Substitutions in a minibinder against a bacterial flavodoxin-like protein

The starting design is a 64-residue minibinder that lays its fourth strand alongside a strand of the target, a bacterial flavodoxin-like domain-containing protein. All structures and binding outcomes here come from computation, not measurement.

Target sequence: MSNQSIKIIYASTSGNVEVVCDTVAEFLKEKGIESELFRSEQTSIDLIRENSLFLFATSTWENGTLNPFYMKLYKEMNELDLTGKRAGFIGLGDIRYEPVLFCAGLDVLKKRFTEKGGEEIHVNLKLNGDPYEFLDTVVKIWVDNFIKVLNKENDSKK

Starting design: MIKSERFEKGDKVGEVLVYRIVKDGKEVDTYELLFRLSENGPYASVENVPEELLDDFIDSFFNQ

Folding the sequences together gives this model.
Amino acid sequence: MSNQSIKIIYASTSGNVEVVCDTVAEFLKEKGIESELFRSEQTSIDLIRENSLFLFATSTWENGTLNPFYMKLYKEMNELDLTGKRAGFIGLGDIRYEPVLFCAGLDVLKKRFTEKGGEEIHVNLKLNGDPYEFLDTVVKIWVDNFIKVLNKENDSKK
Amino acid sequence: MIKSERFEKGDKVGEVLVYRIVKDGKEVDTYELLFRLSENGPYASVENVPEELLDDFIDSFFNQ
């Protein structure tokens, strides 16, 4: 992996997505990996166009829809060729509403990213309900393995 | 679901459910893991897990 910073773009309604993303950034920093956090609704599509490595994170909106805070970027992606761009994906949801719609908003975003040529490079992390109990367990291991994926990809490109 | 493992450590009880993924009508070499500490409480899941990472996630969840 080069010195490229990971761009973490997130949509958070209740603050839980932000907590998870802050925690991911902290774990990356502990391993010497730079990252920057961006709110999706305040992010220019140029951030995506000009960079190659991302984490996309969002909560699911009512009825399994994409969080409205991501809608602008989602629509703009439709006009891009995302070949060469790589990303991991993090979703938060609450299955009490409808289990088949769990994290469906993340899936909508991921589908467009990959349909436009982007590469899903890591396992998807999905959290149901309060994420606190999983920050130092599942989230930490997820980040550790993401770093392994990044290191492995760099070796393969040599 | 192809596997379910329950772990107890002191007073904590956890469970990992492992599912094999089917895409386009055929099984692929990836899995879904679901982690929970109570049957009806919050949980985490990890999708598209390749077989070689299964033990990393399972062992780390219960061995910390």

Binder residues Tyr43, Ser45 and Glu47 form backbone hydrogen bonds with target Asn128, Lys126 and Asn124, respectively. Nearby, the binder's Phe35, Ala44 and helix cover a largely hydrophobic patch that includes target Phe134, Val138 and Ile141. Two salt bridges join binder Glu47 to target Lys126 and binder Asp56 to target Lys148.

Each candidate carries substitutions in the template, meaning the best binder so far, and is compared with it.

1. What do Ser45Asn and Glu47Val, both in the pairing strand, do? Prediction: affinity is essentially unchanged, and the template stays. Both backbone hydrogen bonds survive. Asn45 adds packing against target Phe102 and Lys126, while Val47 gives up the salt bridge but lies against target Asn124 and Lys126. The gains and losses may cancel.

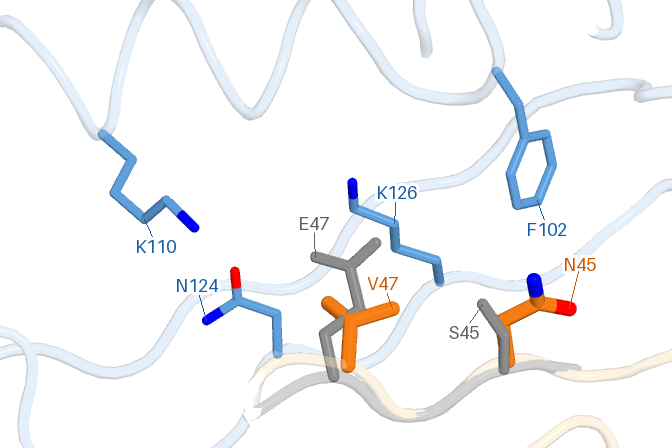
Ser45Asn and Glu47Val near target Phe102, Asn124 and Lys126, with old side chains gray, new ones orange and target residues blue. Each close-up shows one of several predicted models, with close polar atoms joined by dashes; the text follows the consensus of the predictions, so the two can differ.

2. How does the binder fare with Ala44Asp in the pairing strand and Leu53Ile in the helix? Prediction: the candidate ranks worse. It cannot be placed reliably, so only the old contacts offer clues. Ala44 sits against target Phe134 and Val138, where a carboxylate would probably be costly to bury, though reshaping the side chain that meets target Asn145 may also matter.

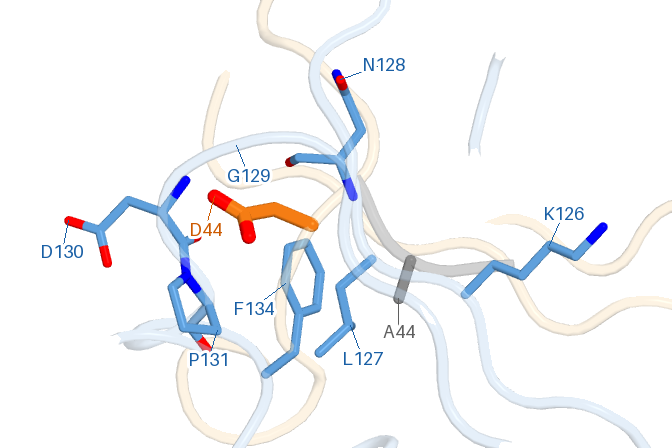
Ala44Asp, laid onto the template's pose, near target Lys126, Leu127 and Phe134.

3. What follows from Pro42Leu, in the loop before the pairing strand, with Leu53Phe? Prediction: the pair is expected to weaken binding. The new pose is uncertain. In the template, Pro42 touches target Asp130 and may stiffen the loop, while an aromatic ring at binder position 53 could crowd target Asn145.

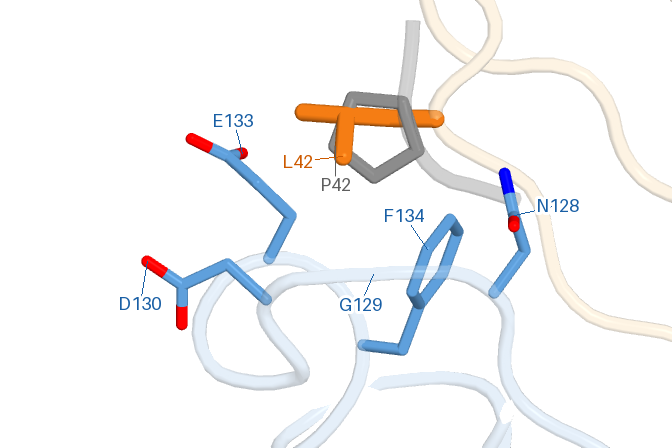
Pro42Leu beside target Gly129, Asp130 and Glu133.

4. What is the effect of Phe35Met, in the third strand, with Leu53Glu? Prediction: computed affinity falls. No dependable pose emerges. A flexible chain replaces the ring resting on target Val138, and a charge replaces the leucine beside target Asn145. Either could loosen the packing.

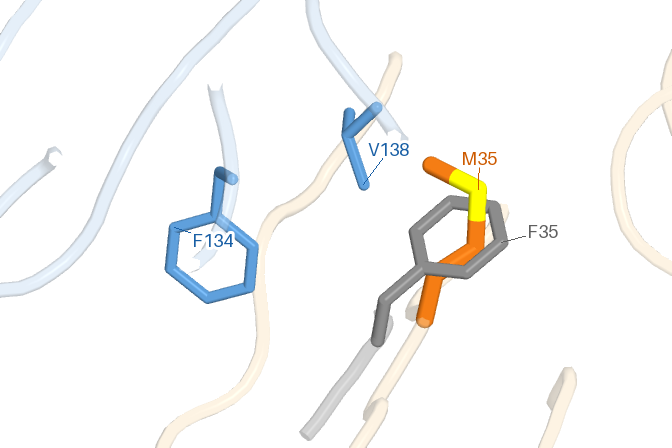
Phe35Met with target Phe134 and Val138.

5. How do Ala44Leu and the loop substitution Val49Lys compare with the template? Prediction: they rank worse. The binding geometry is unresolved. Leucine suits the chemistry of target Phe134 and Val138 but may be too large for alanine's place. Val49 only grazes target Val123, although a lysine there could cause trouble of its own.

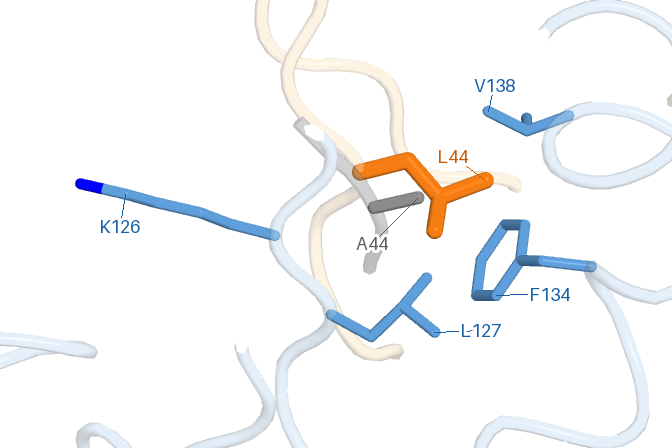
Ala44Leu, laid onto the template's pose, near target Leu127, Phe134 and Val138.

6. What happens when Val46Thr in the pairing strand accompanies Leu53Thr? Prediction: modelled affinity decreases. The candidate has no well-defined placement. Threonine keeps valine's shape but brings a hydroxyl to the nonpolar contact with target Val123, and it shortens the side chain facing target Asn145. All four replacements of binder Leu53 have ranked worse, though none is tested alone.

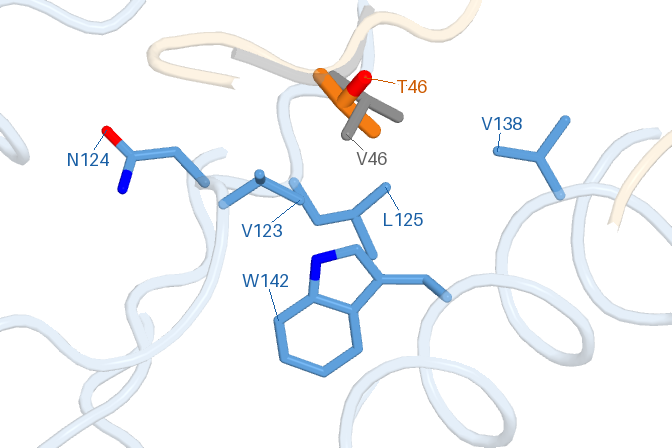
Val46Thr among target Val123, Leu125 and Trp142.

7. What comes of Phe35Thr with Val49Tyr? Prediction: the effect on binding is expected to be negative. With the pose in doubt, one plausible reading is that threonine is too short to cover target Val138. Tyrosine also adds considerable bulk near target Val123.

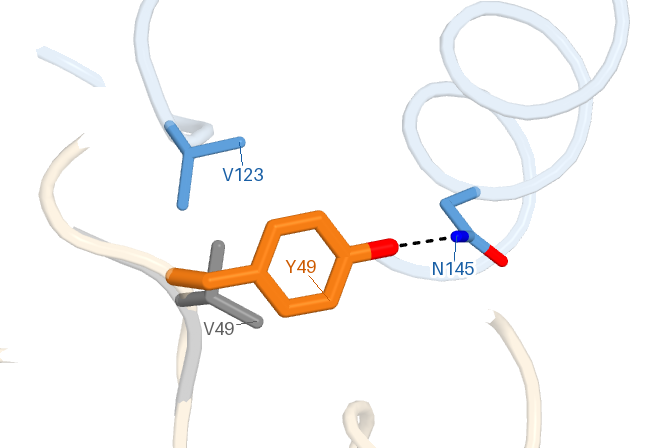
Val49Tyr near target Val123 and Asn145.

8. What do Glu47Ser and Asn48Pro do where the pairing strand runs into a loop? Prediction: they are expected to strengthen binding, and the candidate becomes the template. Ser47 keeps the backbone hydrogen bond to target Asn124 but loses both the packing and the salt bridge with target Lys126. Pro48 only brushes target Val123, and binder Val46 switches from that residue to target Leu125. These contacts do not clearly explain the gain, though proline may steady the strand's end.

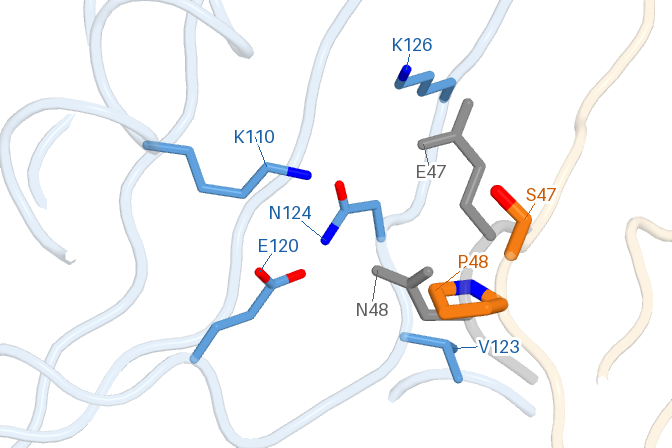
Glu47Ser and Asn48Pro near target Val123, Asn124 and Lys126.

9. How does this template respond to Phe35Asp and the loop substitution Pro50Ala? Prediction: computed affinity falls sharply. No pose can be trusted. Aspartate puts a charge where a ring covered target Val138, a probable mismatch. Pro50 makes only glancing contact with target Val123 but may help shape the binder's loop.

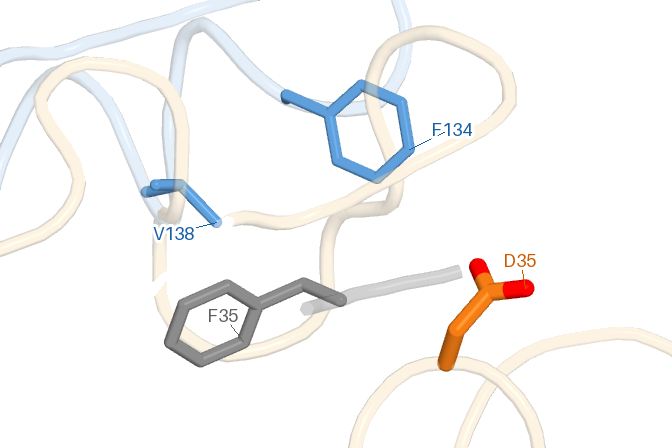
Phe35Asp, laid onto the template's pose, beside target Phe134 and Val138.

10. What about Ala44Thr and Val46Asp, both in the pairing strand? Prediction: the candidate ranks far worse. Its placement is unreliable. The original side chains meet target Phe134, Val138 and Leu125, so the pair probably forces polar groups onto a hydrophobic surface, with threonine also adding bulk.

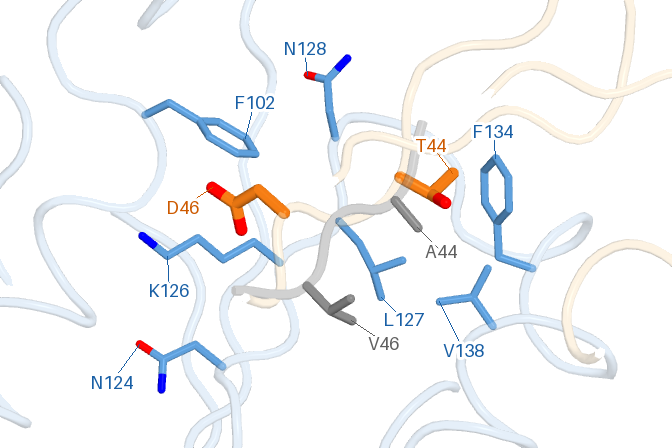
Ala44Thr and Val46Asp, laid onto the template's pose, near target Lys126, Leu127, Phe134 and Val138.

11. Where does Pro48Leu lead when combined with Asp56Asn in the helix? Prediction: modelled affinity decreases. The new contacts cannot be read with confidence. The pair removes both proline's backbone restraint near target Val123 and the charge that pairs with target Lys148, so this result cannot separate the two.

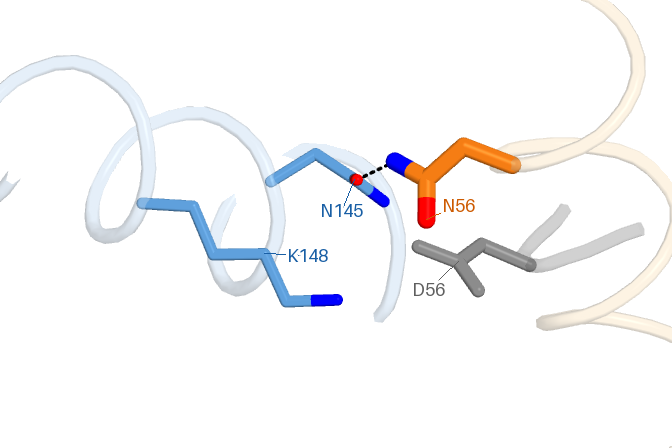
Asp56Asn with target Asn145 and Lys148.

12. What results from the loop substitution Leu37Val with Val46Ala? Prediction: binding is expected to weaken greatly. No settled pose is found. Both side chains shrink, one beside target Glu133 and the other beside target Leu125, which may leave gaps in the interface.

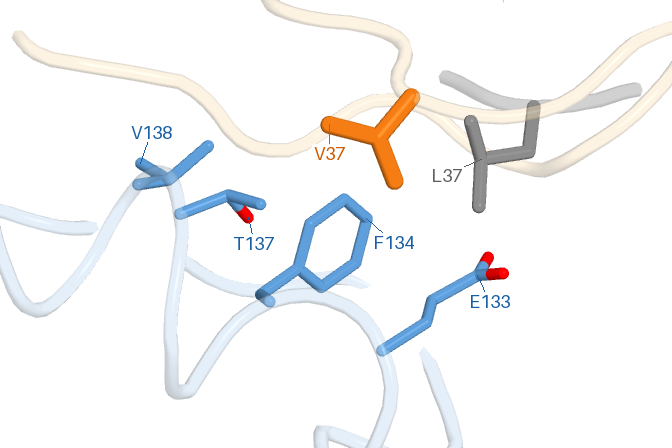
Leu37Val near target Glu133, Phe134 and Thr137.

13. How do Pro48Asn and Asp56Ser perform? Prediction: this candidate ranks worse. Its position on the target is unclear. It restores the starting asparagine near target Val123 and removes the charge facing target Lys148. As in candidate 11, either loss could be responsible.

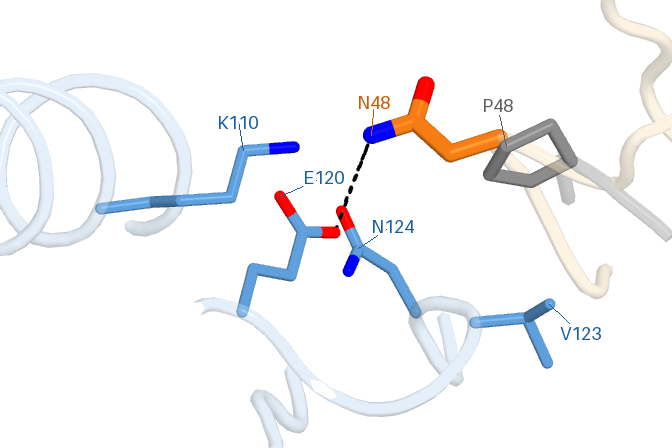
Pro48Asn near target Glu120, Val123 and Asn124.

14. What changes with Ile21Glu, in the second strand, and Leu37Met? Prediction: computed affinity rises, making this the new template. Binder position 21 has no lasting target contact before or after. Met37 keeps leucine's contact with target Glu133 and also reaches Phe134 and Thr137. Binder Pro42 trades target Asp130 for Glu133 and Phe134, and binder Val46 regains target Val123, while the helix loses contacts with target Trp142 and Thr137. Methionine's longer, flexible chain is a plausible cause, but Glu21 could contribute indirectly.

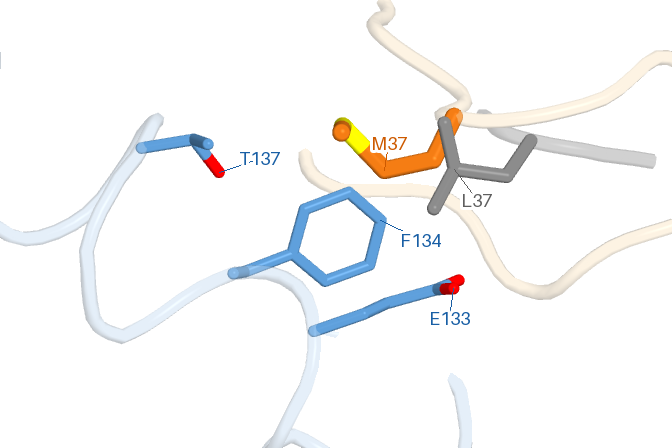
Leu37Met with target Glu133, Phe134 and Thr137.

15. What is the outcome of Tyr43Phe in the pairing strand with Asp56Asn? Prediction: modelled affinity increases, and the candidate takes over as the template. Phe43 retains the packing against target Ile95, Phe102 and Asn128 and the backbone hydrogen bond, so tyrosine's hydroxyl appears unnecessary. Asn56 exchanges the salt bridge to target Lys148 for a hydrogen bond to target Asn145. Neither substitution is isolated, but the tolerance of Asn56 here casts suspicion on Pro48Leu in candidate 11.

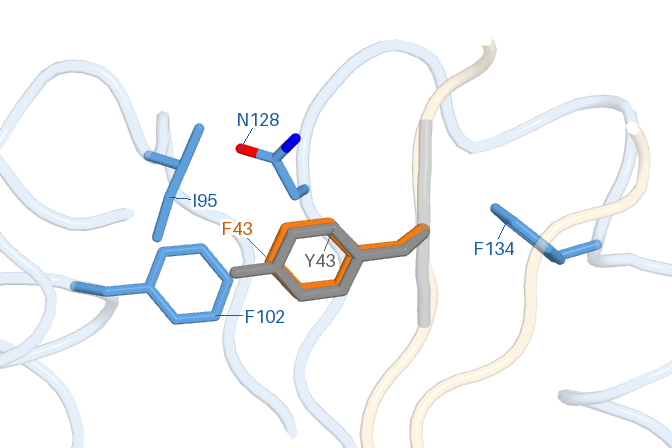
Tyr43Phe among target Ile95, Phe102 and Asn128.

16. What do Pro42Ile and Pro48Leu do at either end of the pairing strand? Prediction: the effect on computed affinity is strongly negative, and the template stays. Ile42 keeps target Phe134 and picks up Asp130 but loses Gly129 and Glu133. Leu48, like the proline, only skims target Val123. Such modest contact changes hardly explain the drop, which may reflect losing two backbone restraints.

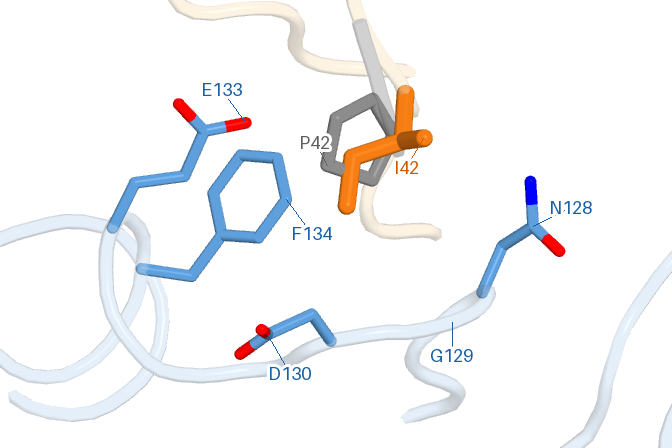
Pro42Ile near target Gly129, Asp130, Glu133 and Phe134.

The best design is candidate 15, which carries Ile21Glu, Leu37Met, Tyr43Phe, Glu47Ser, Asn48Pro and Asp56Asn. It ranks far better than the starting design, and its interface is predicted with confidence.

Final design: MIKSERFEKGDKVGEVLVYREVKDGKEVDTYELLFRMSENGPFASVSPVPEELLDNFIDSFFNQ

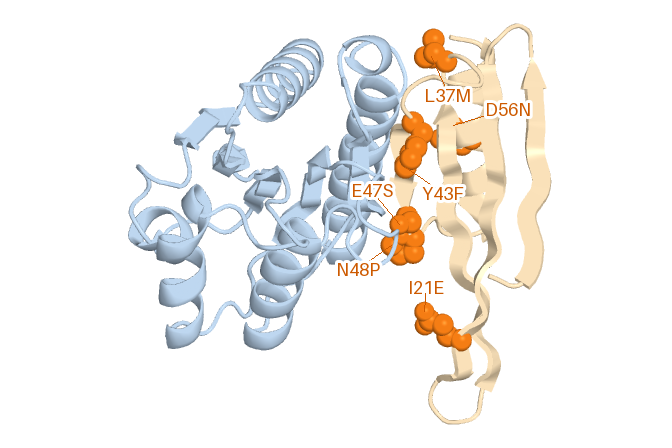
The final complex, with the target pale blue, the binder pale orange and side chains that differ from the start as orange spheres.

For this target, the predictions favor a binder strand that pairs through its backbone with target Asn124, Lys126 and Asn128 and carries well-fitted nonpolar side chains. That means an aromatic ring at binder position 43 against target Ile95 and Phe102, a small alanine at 44 against Phe134 and Val138, and valine at 46 against Val123 and Leu125. Prolines at binder positions 42 and 48 flank this strand.

Around it, the predictions favor binder Phe35 over target Val138, a long Met37 reaching target Glu133, Phe134 and Thr137, and a helix that retains Leu53 and sets Phe57 and Phe61 against target Ile141 and Val138. Neither starting salt bridge appears essential, since neutral Ser47 and Asn56 serve in the best design. Because substitutions come in pairs, the cautions are inferences: avoid polar or charged groups at binder positions 35, 44 and 46, extra bulk at 44, smaller side chains at 35, 37 and 46, and loss of the flanking prolines.